Designing a minibinder against ribosomal-protein-alanine N-acetyltransferase

The binder covered a largely aromatic surface of ribosomal-protein-alanine N-acetyltransferase from Bacillaceae, made up of a tryptophan-rich N-terminal loop, neighbouring helices and a short stretch of strand. All structures and binding effects described here were predicted by computation, and none was measured experimentally.

Target sequence: MFEWKWMTNDAALEIAEWEYEEPYSFYNLQNDVDDLDEFLNPFRWNHYAAIYEKNELVGFYTFNPLNLEEVEIGLGLRPDLTGKGKGVPFVDYALAVAVKWYDPKKLIVKVAEFNERAMAVYEKAGFQKTDHFMQHTNGEEVPFVRMEKKVL

Starting binder, 66 residues: MVKRATPEELKRIGLELLRQGTAQLMPDPDSDYAYVRLPDGEEFALTREEFRAVLAAYFAEEERRR

Predicted structure:
């Protein structure tokens, strides 16, 4: 089952080398030297987690508590594990950790608009689309979708 | 040595963890505690209640600064 560890230098370096198949190469960290440098900065890791399954690095989470009721979550699954039915369990594990430690009333994810696969996973995990916006990323303005889940 | 935080230390932990980004925290779903190491080398074990108190103190202080 999934295990949670603090982000380490070795895990961060491994994640930074991940390359996704088109169109998901959009998410490759090496696309932008500034984004890569920020990801590899240990002072940014205080809410980052490396996720393992049977001692293999399979993904990472980021948590951003916006206030006592709302937590934004970022998730990344290892490229070779995408599209193989692992998405919902991976999101469910992130939600369980967020609920346990942050006790939020609302969870938030932001997904690039082209990424219909991720949006389908979040919908199966109980998220609903609530807004559309433009995000500056990889040197351009990219359309994103805000998705939210209310927690009982 | 890992220790338990006083109320004043919880406020400091919140500033180091949430504003300055100079403390390390790993919420571990397999553990009863969240471990925090501060830049001066002090280490604290926080229960879930203490971790939430850190968040509450931090956001209350942020509201006062506005």
């Amino acid at each position: 089952m999934f295990e949670w560890k603090w982000m380490t230098n070795d895990a961060a370096l491994e994640i930074a080398e991940w390359e996704y198949e088109e169109p998901y190469s959009f998410y490759n960290l090496q696309n932008d030297v500034d984004d890569l440098d920020e990801f590899l900065n240990p002072f940014r890791w205080n809410h980052y987690a490396a996720i393992y399954e049977k001692n293999e690095l399979v993904g990472f989470y980021t948590f951003n508590p916006l206030n006592l009721e709302e937590v934004e979550i970022g998730l990344g699954l290892r490229p070779d594990l995408t599209g193989k039915g692992k998405g919902v369990p991976f999101v469910d594990y992130a939600l369980a950790v967020a609920v346990k430690w942050y006790d939020p009333k609302k969870l938030i994810v932001k997904v690039a608009e082209f990424n219909e696969r991720a949006m389908a996973v979040y919908e199966k995990a109980g998220f609903q689309k609530t807004d559309h916006f433009m995000q500056h990323t990889n040197g351009e303005e990219v359309p994103f979708v805000r998705m939210e889940k209310k927690v009982l | 040595m890992v220790k338990r935080a006083t109320p004043e230390e919880l406020k400091r932990i919140g500033l180091e963890l949430l504003r300055q980004g100079t403390a390390q925290l790993m919420p571990d779903p397999d553990s009863d505690y969240a471990y925090v190491r501060l830049p001066d080398g002090e280490e604290f074990a926080l229960t879930r209640e203490e971790f939430r108190a850190v968040l509450a103190a931090y956001f209350a202080e942020e509201e006062r600064r506005r």

Initially, the binder's first strand and following loop lay against target W4, K5 and W6, while its second helix ran from target K100–D103 to P65–L68. Each candidate made one replacement in the working design, the best design up to that point, and was compared with it.

1. F to G at position 51 was predicted to diminish binding greatly. From the binder's second helix, phenylalanine had rested against target W101 and Y102; with glycine, the binder could not be placed reliably. Losing the ring probably emptied an aromatic junction, and glycine may also have loosened the helix.

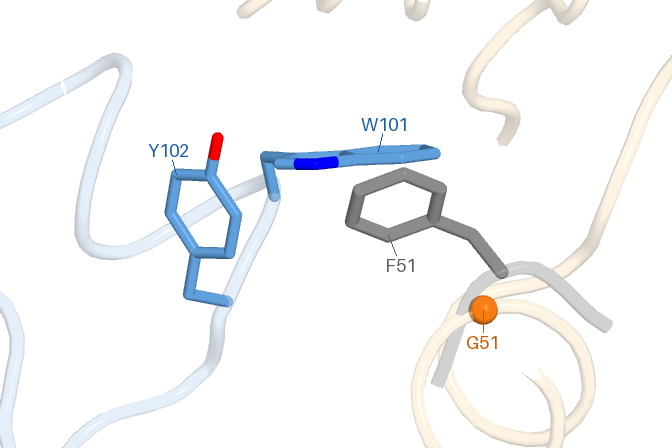
F to G at position 51, with the old side chain in gray, the new residue in orange, and target W101 and Y102 in blue. In every panel, a dashed line is a polar contact in that particular model; the discussion ignores those that don't recur across predictions.

2. With F to Y at position 51, predicted affinity decreased. The packing against target W101 and Y102 gave way to an uncertain binding mode. Tyrosine kept the ring, so its hydroxyl was presumably hard to accommodate.

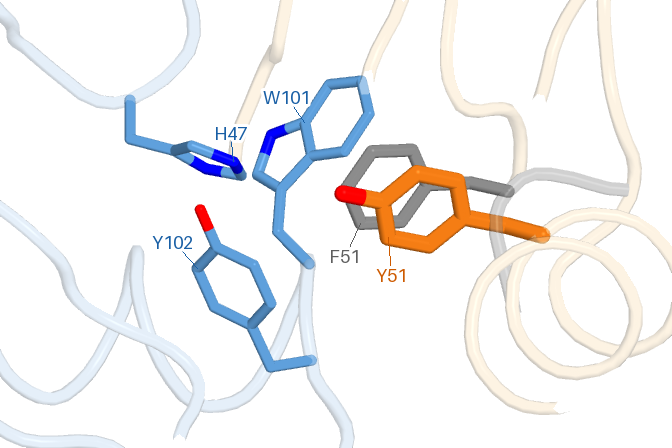
F to Y at position 51, beside target H47, W101 and Y102.

3. F to L at position 51 made the modelled interaction much weaker. No dependable complex emerged, suggesting that a branched hydrophobic chain could not substitute for a flat ring against target W101 and Y102. The binder kept F51.

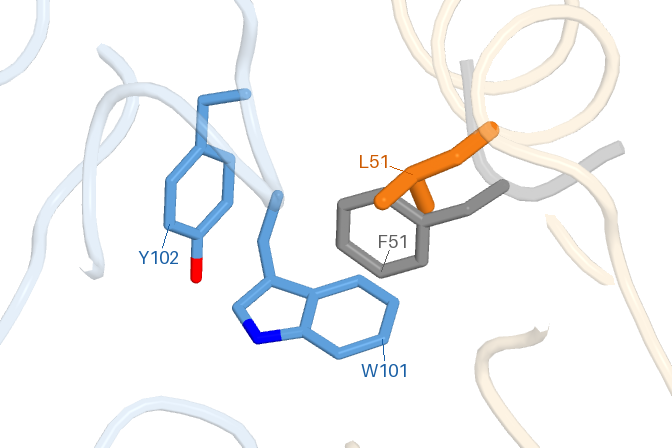
F to L at position 51, with target W101 and Y102.

4. L to F at position 55 left predicted affinity about the same. On the second helix, leucine had touched target Y102, and phenylalanine reached P65 as well. Losses elsewhere, including binder A56 against target L68, may have offset the gain. Leucine stayed.

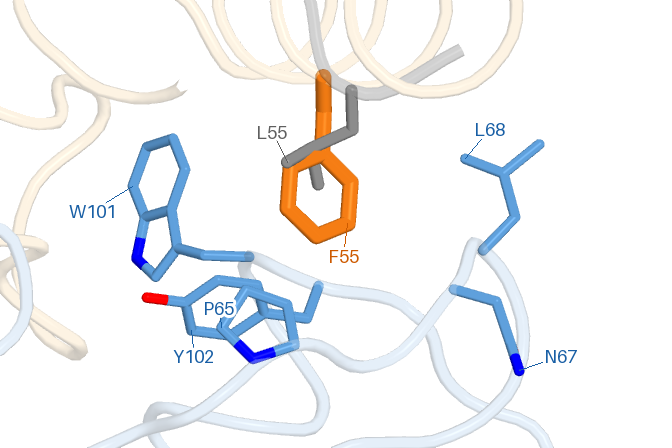
L to F at position 55, among target P65, N67, L68, W101 and Y102.

5. A to R at position 23 had little effect on predicted binding. This loop alanine had grazed target N46, whereas arginine lay against target P65 and hydrogen-bonded to its backbone. The binder shifted and gave up contacts with target N46 and D103, apparently an even trade. Alanine was retained.

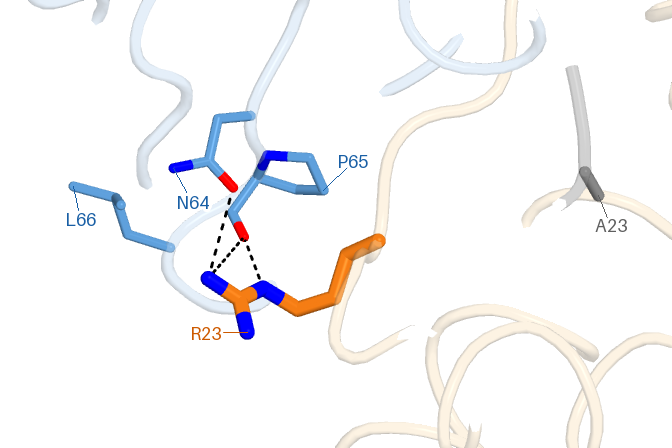
A to R at position 23 near target N64, P65 and L66, with the old binder overlaid on the new pose.

6. After P to Y at position 29, the modelled interaction was essentially as strong as before. The loop proline had touched target Y93 and V97 and made a backbone hydrogen bond to K100, while tyrosine held no lasting contact. The contacts did not explain the neutral result, and proline stayed.

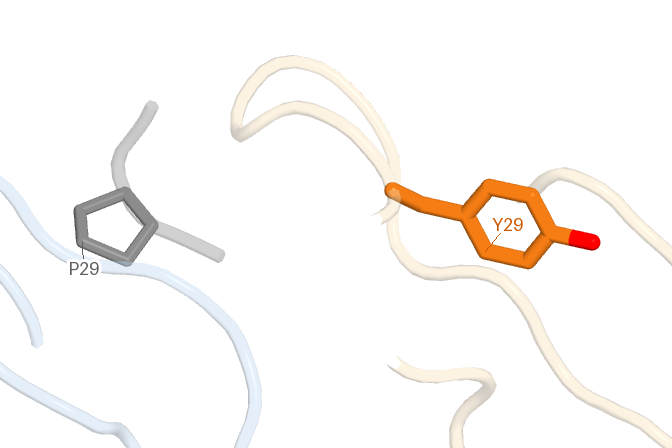
P to Y at position 29, with the old binder overlaid on the new pose and no target residue near enough to draw.

7. D to T at position 28 was predicted to boost binding greatly. Aspartate had only skimmed target K100 and W101; with threonine, the loop backbone hydrogen-bonded to both. Binder Q24 and R48 also gained hydrogen bonds to the target backbone. Removing the charge may have let the loop settle closer. This candidate became the working design.

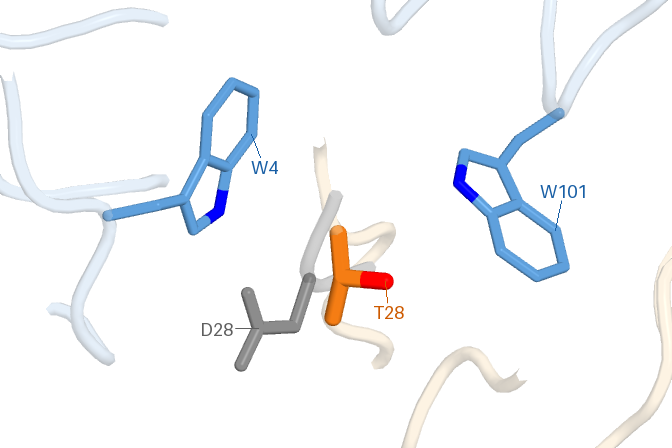
D to T at position 28, beside target W4 and W101.

8. T to S at position 28 weakened the modelled interaction. Serine lost the backbone hydrogen bonds to target K100 and W101, and binder P29 left target W4. Threonine's methyl group may have helped position this version of the loop, and threonine was kept.

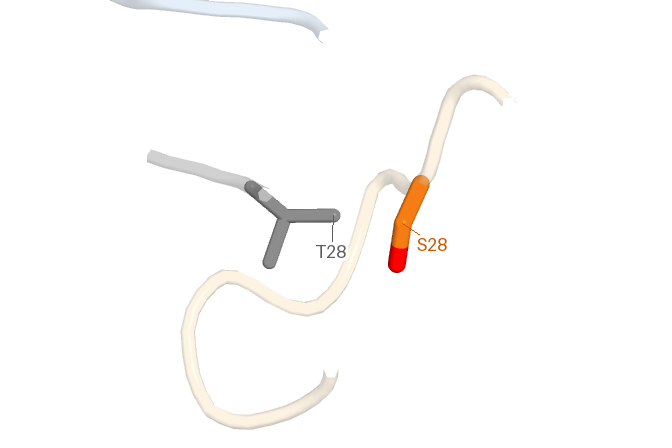
T to S at position 28, with the old binder overlaid on the new pose and no target residue within drawing range.

9. P to Y at position 29, now alongside binder T28, decreased predicted affinity. Proline had contacted target W4, Y93, V97 and K100, but tyrosine reached only K5. Since this replacement had earlier been neutral, proline perhaps mattered more once the loop was better seated.

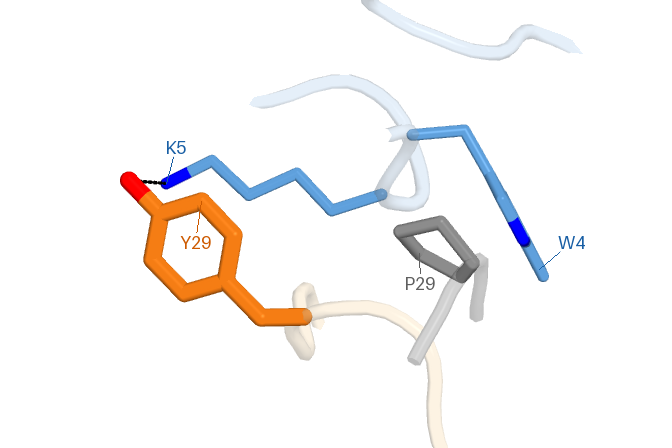
P to Y at position 29 near target W4 and K5, with the old binder overlaid on the new pose.

10. G to V at position 21 was predicted to diminish binding. The loop glycine's backbone had hydrogen-bonded to target N46, whereas valine merely brushed target F43. Binder A23 lost its own bond to that asparagine, suggesting that a side chain disturbed the local backbone.

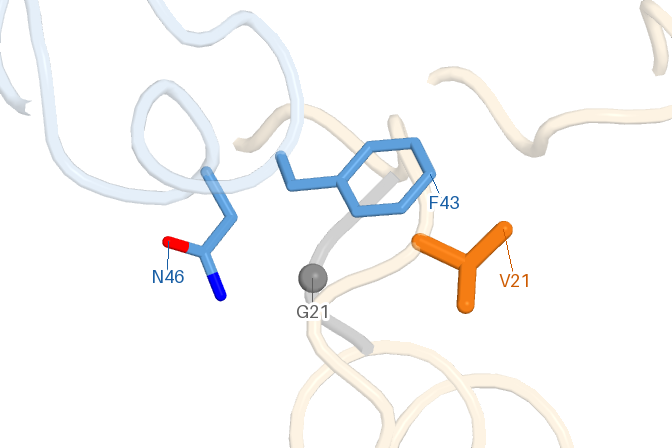
G to V at position 21, with target F43 and N46.

11. With D to V at position 32, predicted affinity fell sharply. This loop aspartate had made only glancing contact with target W101, yet valine left the binder without a reliable placement. The contacts did not explain the loss; aspartate may have supported the loop's own shape.

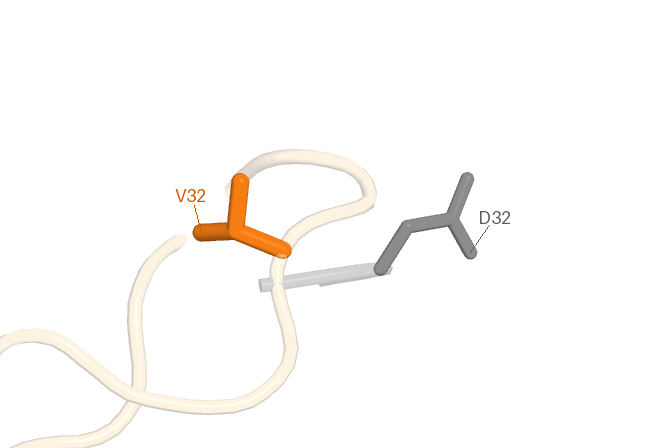
D to V at position 32, overlaid on the earlier design's pose, with no target residue near enough to draw.

12. L to Y at position 55 made the modelled interaction far weaker. Leucine had leaned on target Y102, but tyrosine yielded no convincing complex. Because phenylalanine had been tolerated in the starting design, burial of the hydroxyl seemed a likelier problem than the ring.

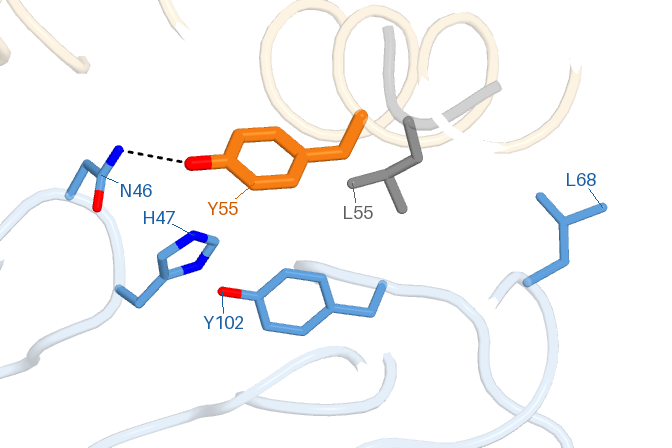
L to Y at position 55, among target N46, H47, L68 and Y102.

13. G to L at position 21 lowered predicted affinity. Like valine, leucine only grazed target F43, and the backbone hydrogen bonds from binder positions 21 and 23 to target N46 disappeared. Both results suggested that the loop relied on glycine's flexibility.

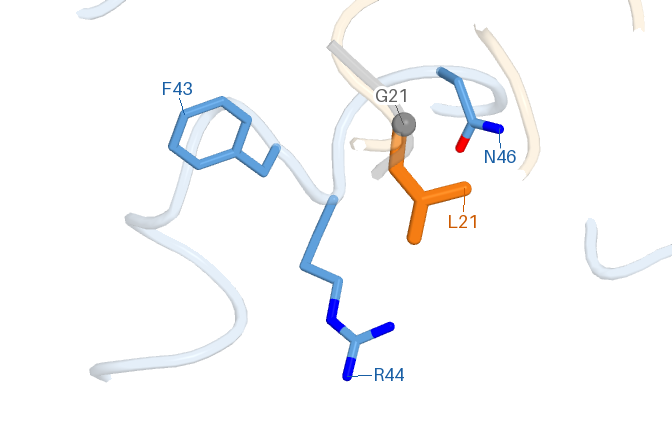
G to L at position 21, beside target F43, R44 and N46.

14. F to Y at position 59 was predicted to diminish binding severely. Late in the second helix, either ring lay along target P65–L68, and tyrosine added a hydrogen bond to the P65 backbone. Binder A23 and P29 lost contacts with target N46 and W4, respectively, but these changes did not readily explain so large a drop.

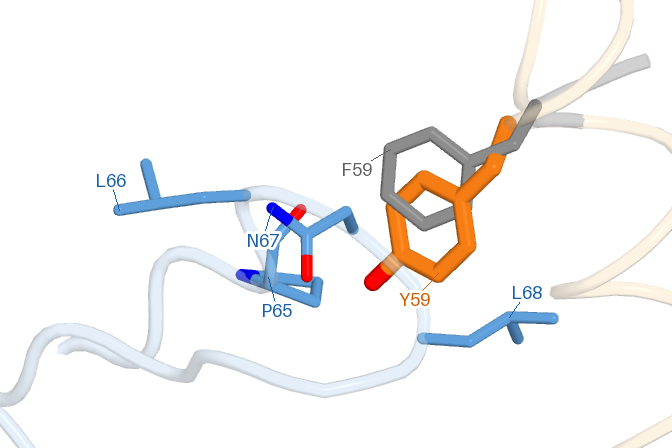
F to Y at position 59, along target P65, L66, N67 and L68.

15. With P to L at position 27, predicted affinity increased. Leucine preserved the loop proline's contacts with target W4, V97 and W101 and extended to Y102, while binder P29 gained target A96. The longer nonpolar chain probably filled this aromatic hollow more completely. The replacement was carried forward.

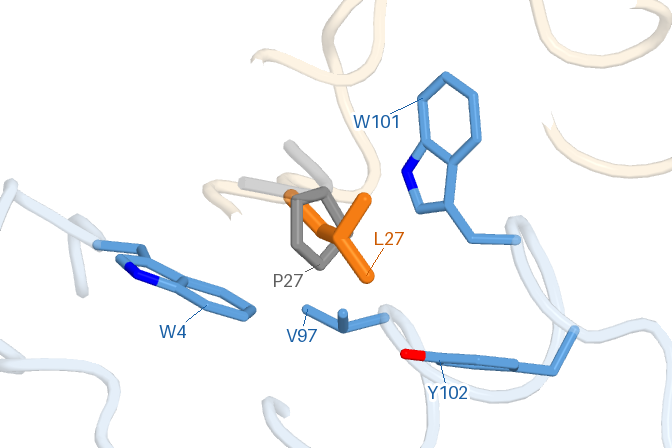
P to L at position 27, among target W4, V97, W101 and Y102.

16. L to W at position 27 greatly weakened the modelled interaction. Tryptophan still met target W4 and W101 but lost V97 and Y102, and the binder's first strand shed some packing. The indole was probably too bulky to sit where proline and leucine had fitted.

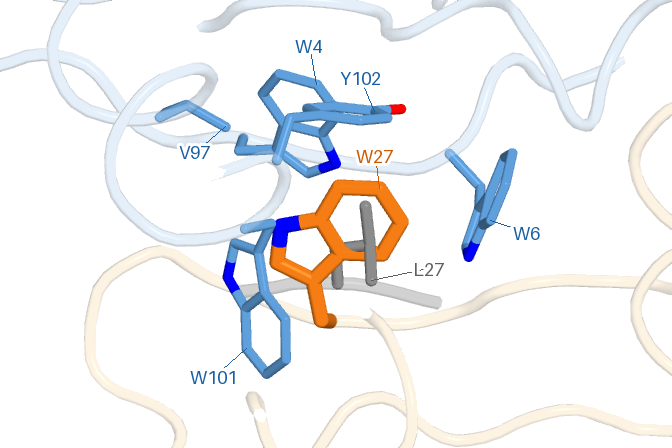
L to W at position 27 near target W4, W6, V97, W101 and Y102, with the old binder overlaid on the new pose.

17. R to K at position 48 left predicted affinity essentially unchanged. From the second helix, either residue hydrogen-bonded to the target K100 backbone, lay against W101 and formed a salt bridge with D103. A long, positive side chain seemed sufficient, and arginine stayed.

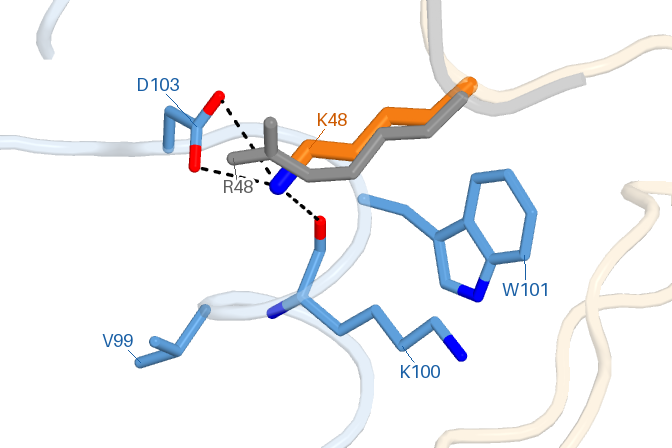
R to K at position 48, with target V99, K100, W101 and D103.

18. After R to D at position 52, predicted affinity decreased steeply. This helical arginine had rested on target Y102 and hydrogen-bonded to its backbone; with aspartate, the binder's placement became uncertain. The short acid probably lacked reach and may have been repelled by target D103.

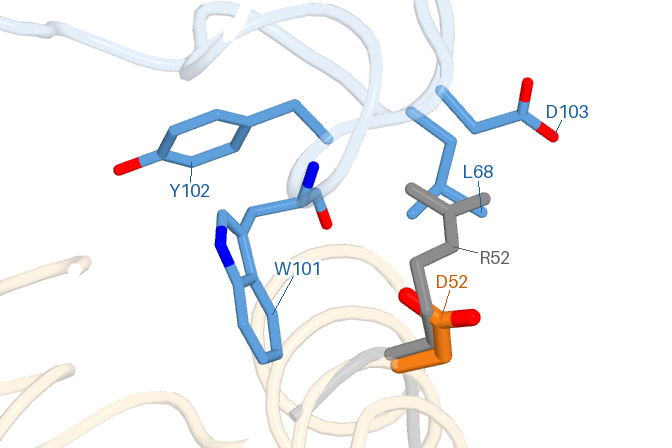
R to D at position 52, overlaid on the earlier design's pose, near target L68, W101, Y102 and D103.

19. T to S at position 28, now beside binder L27, made the modelled interaction stronger. Serine kept threonine's backbone hydrogen bond to target W101, and binder R52 gained contact with target D103. The same replacement had been unfavorable beside proline, so the neighbouring leucine probably changed what the loop needed. Serine was adopted.

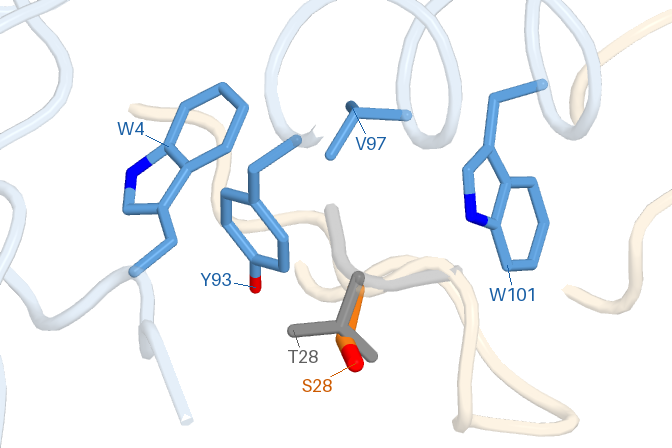
T to S at position 28, with target W4, Y93, V97 and W101.

Candidate 19 was the best design overall, with predicted binding far stronger than at the start. Its net replacements were P to L at position 27 and D to S at position 28.

Final binder: MVKRATPEELKRIGLELLRQGTAQLMLSPDSDYAYVRLPDGEEFALTREEFRAVLAAYFAEEERRR

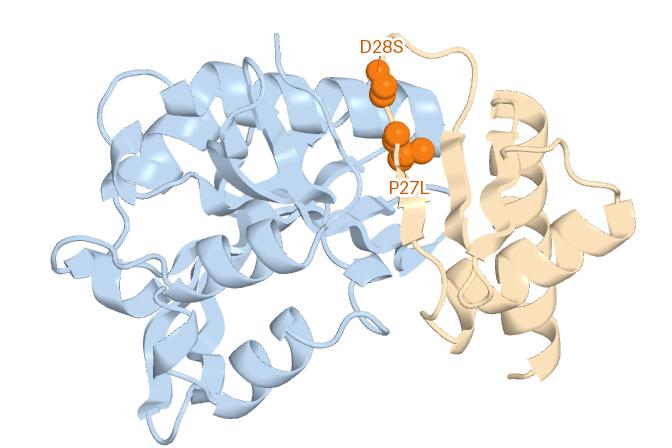
The final complex, with the target in pale blue, the binder in pale orange, and side chains differing from the start as orange spheres.

The predictions favored a binder that enclosed target W101 and Y102 between a loop and a helix. In the loop, they preferred leucine at position 27, a small hydroxyl-bearing residue at 28 (serine when beside leucine), proline over tyrosine at 29 and aspartate over valine at 32. On the helix, they favored phenylalanine at 51 and 59, leucine or phenylalanine at 55, and positive side chains near target D103: arginine or lysine at 48 and arginine at 52. Binder Q24, M26, Y35 and R37 covered target W6 but were never varied. The choices to avoid, as modelled, were tyrosine at binder position 51, 55 or 59, loss of the ring at 51, tryptophan at 27, an acid at 52, and valine or leucine in place of glycine at 21.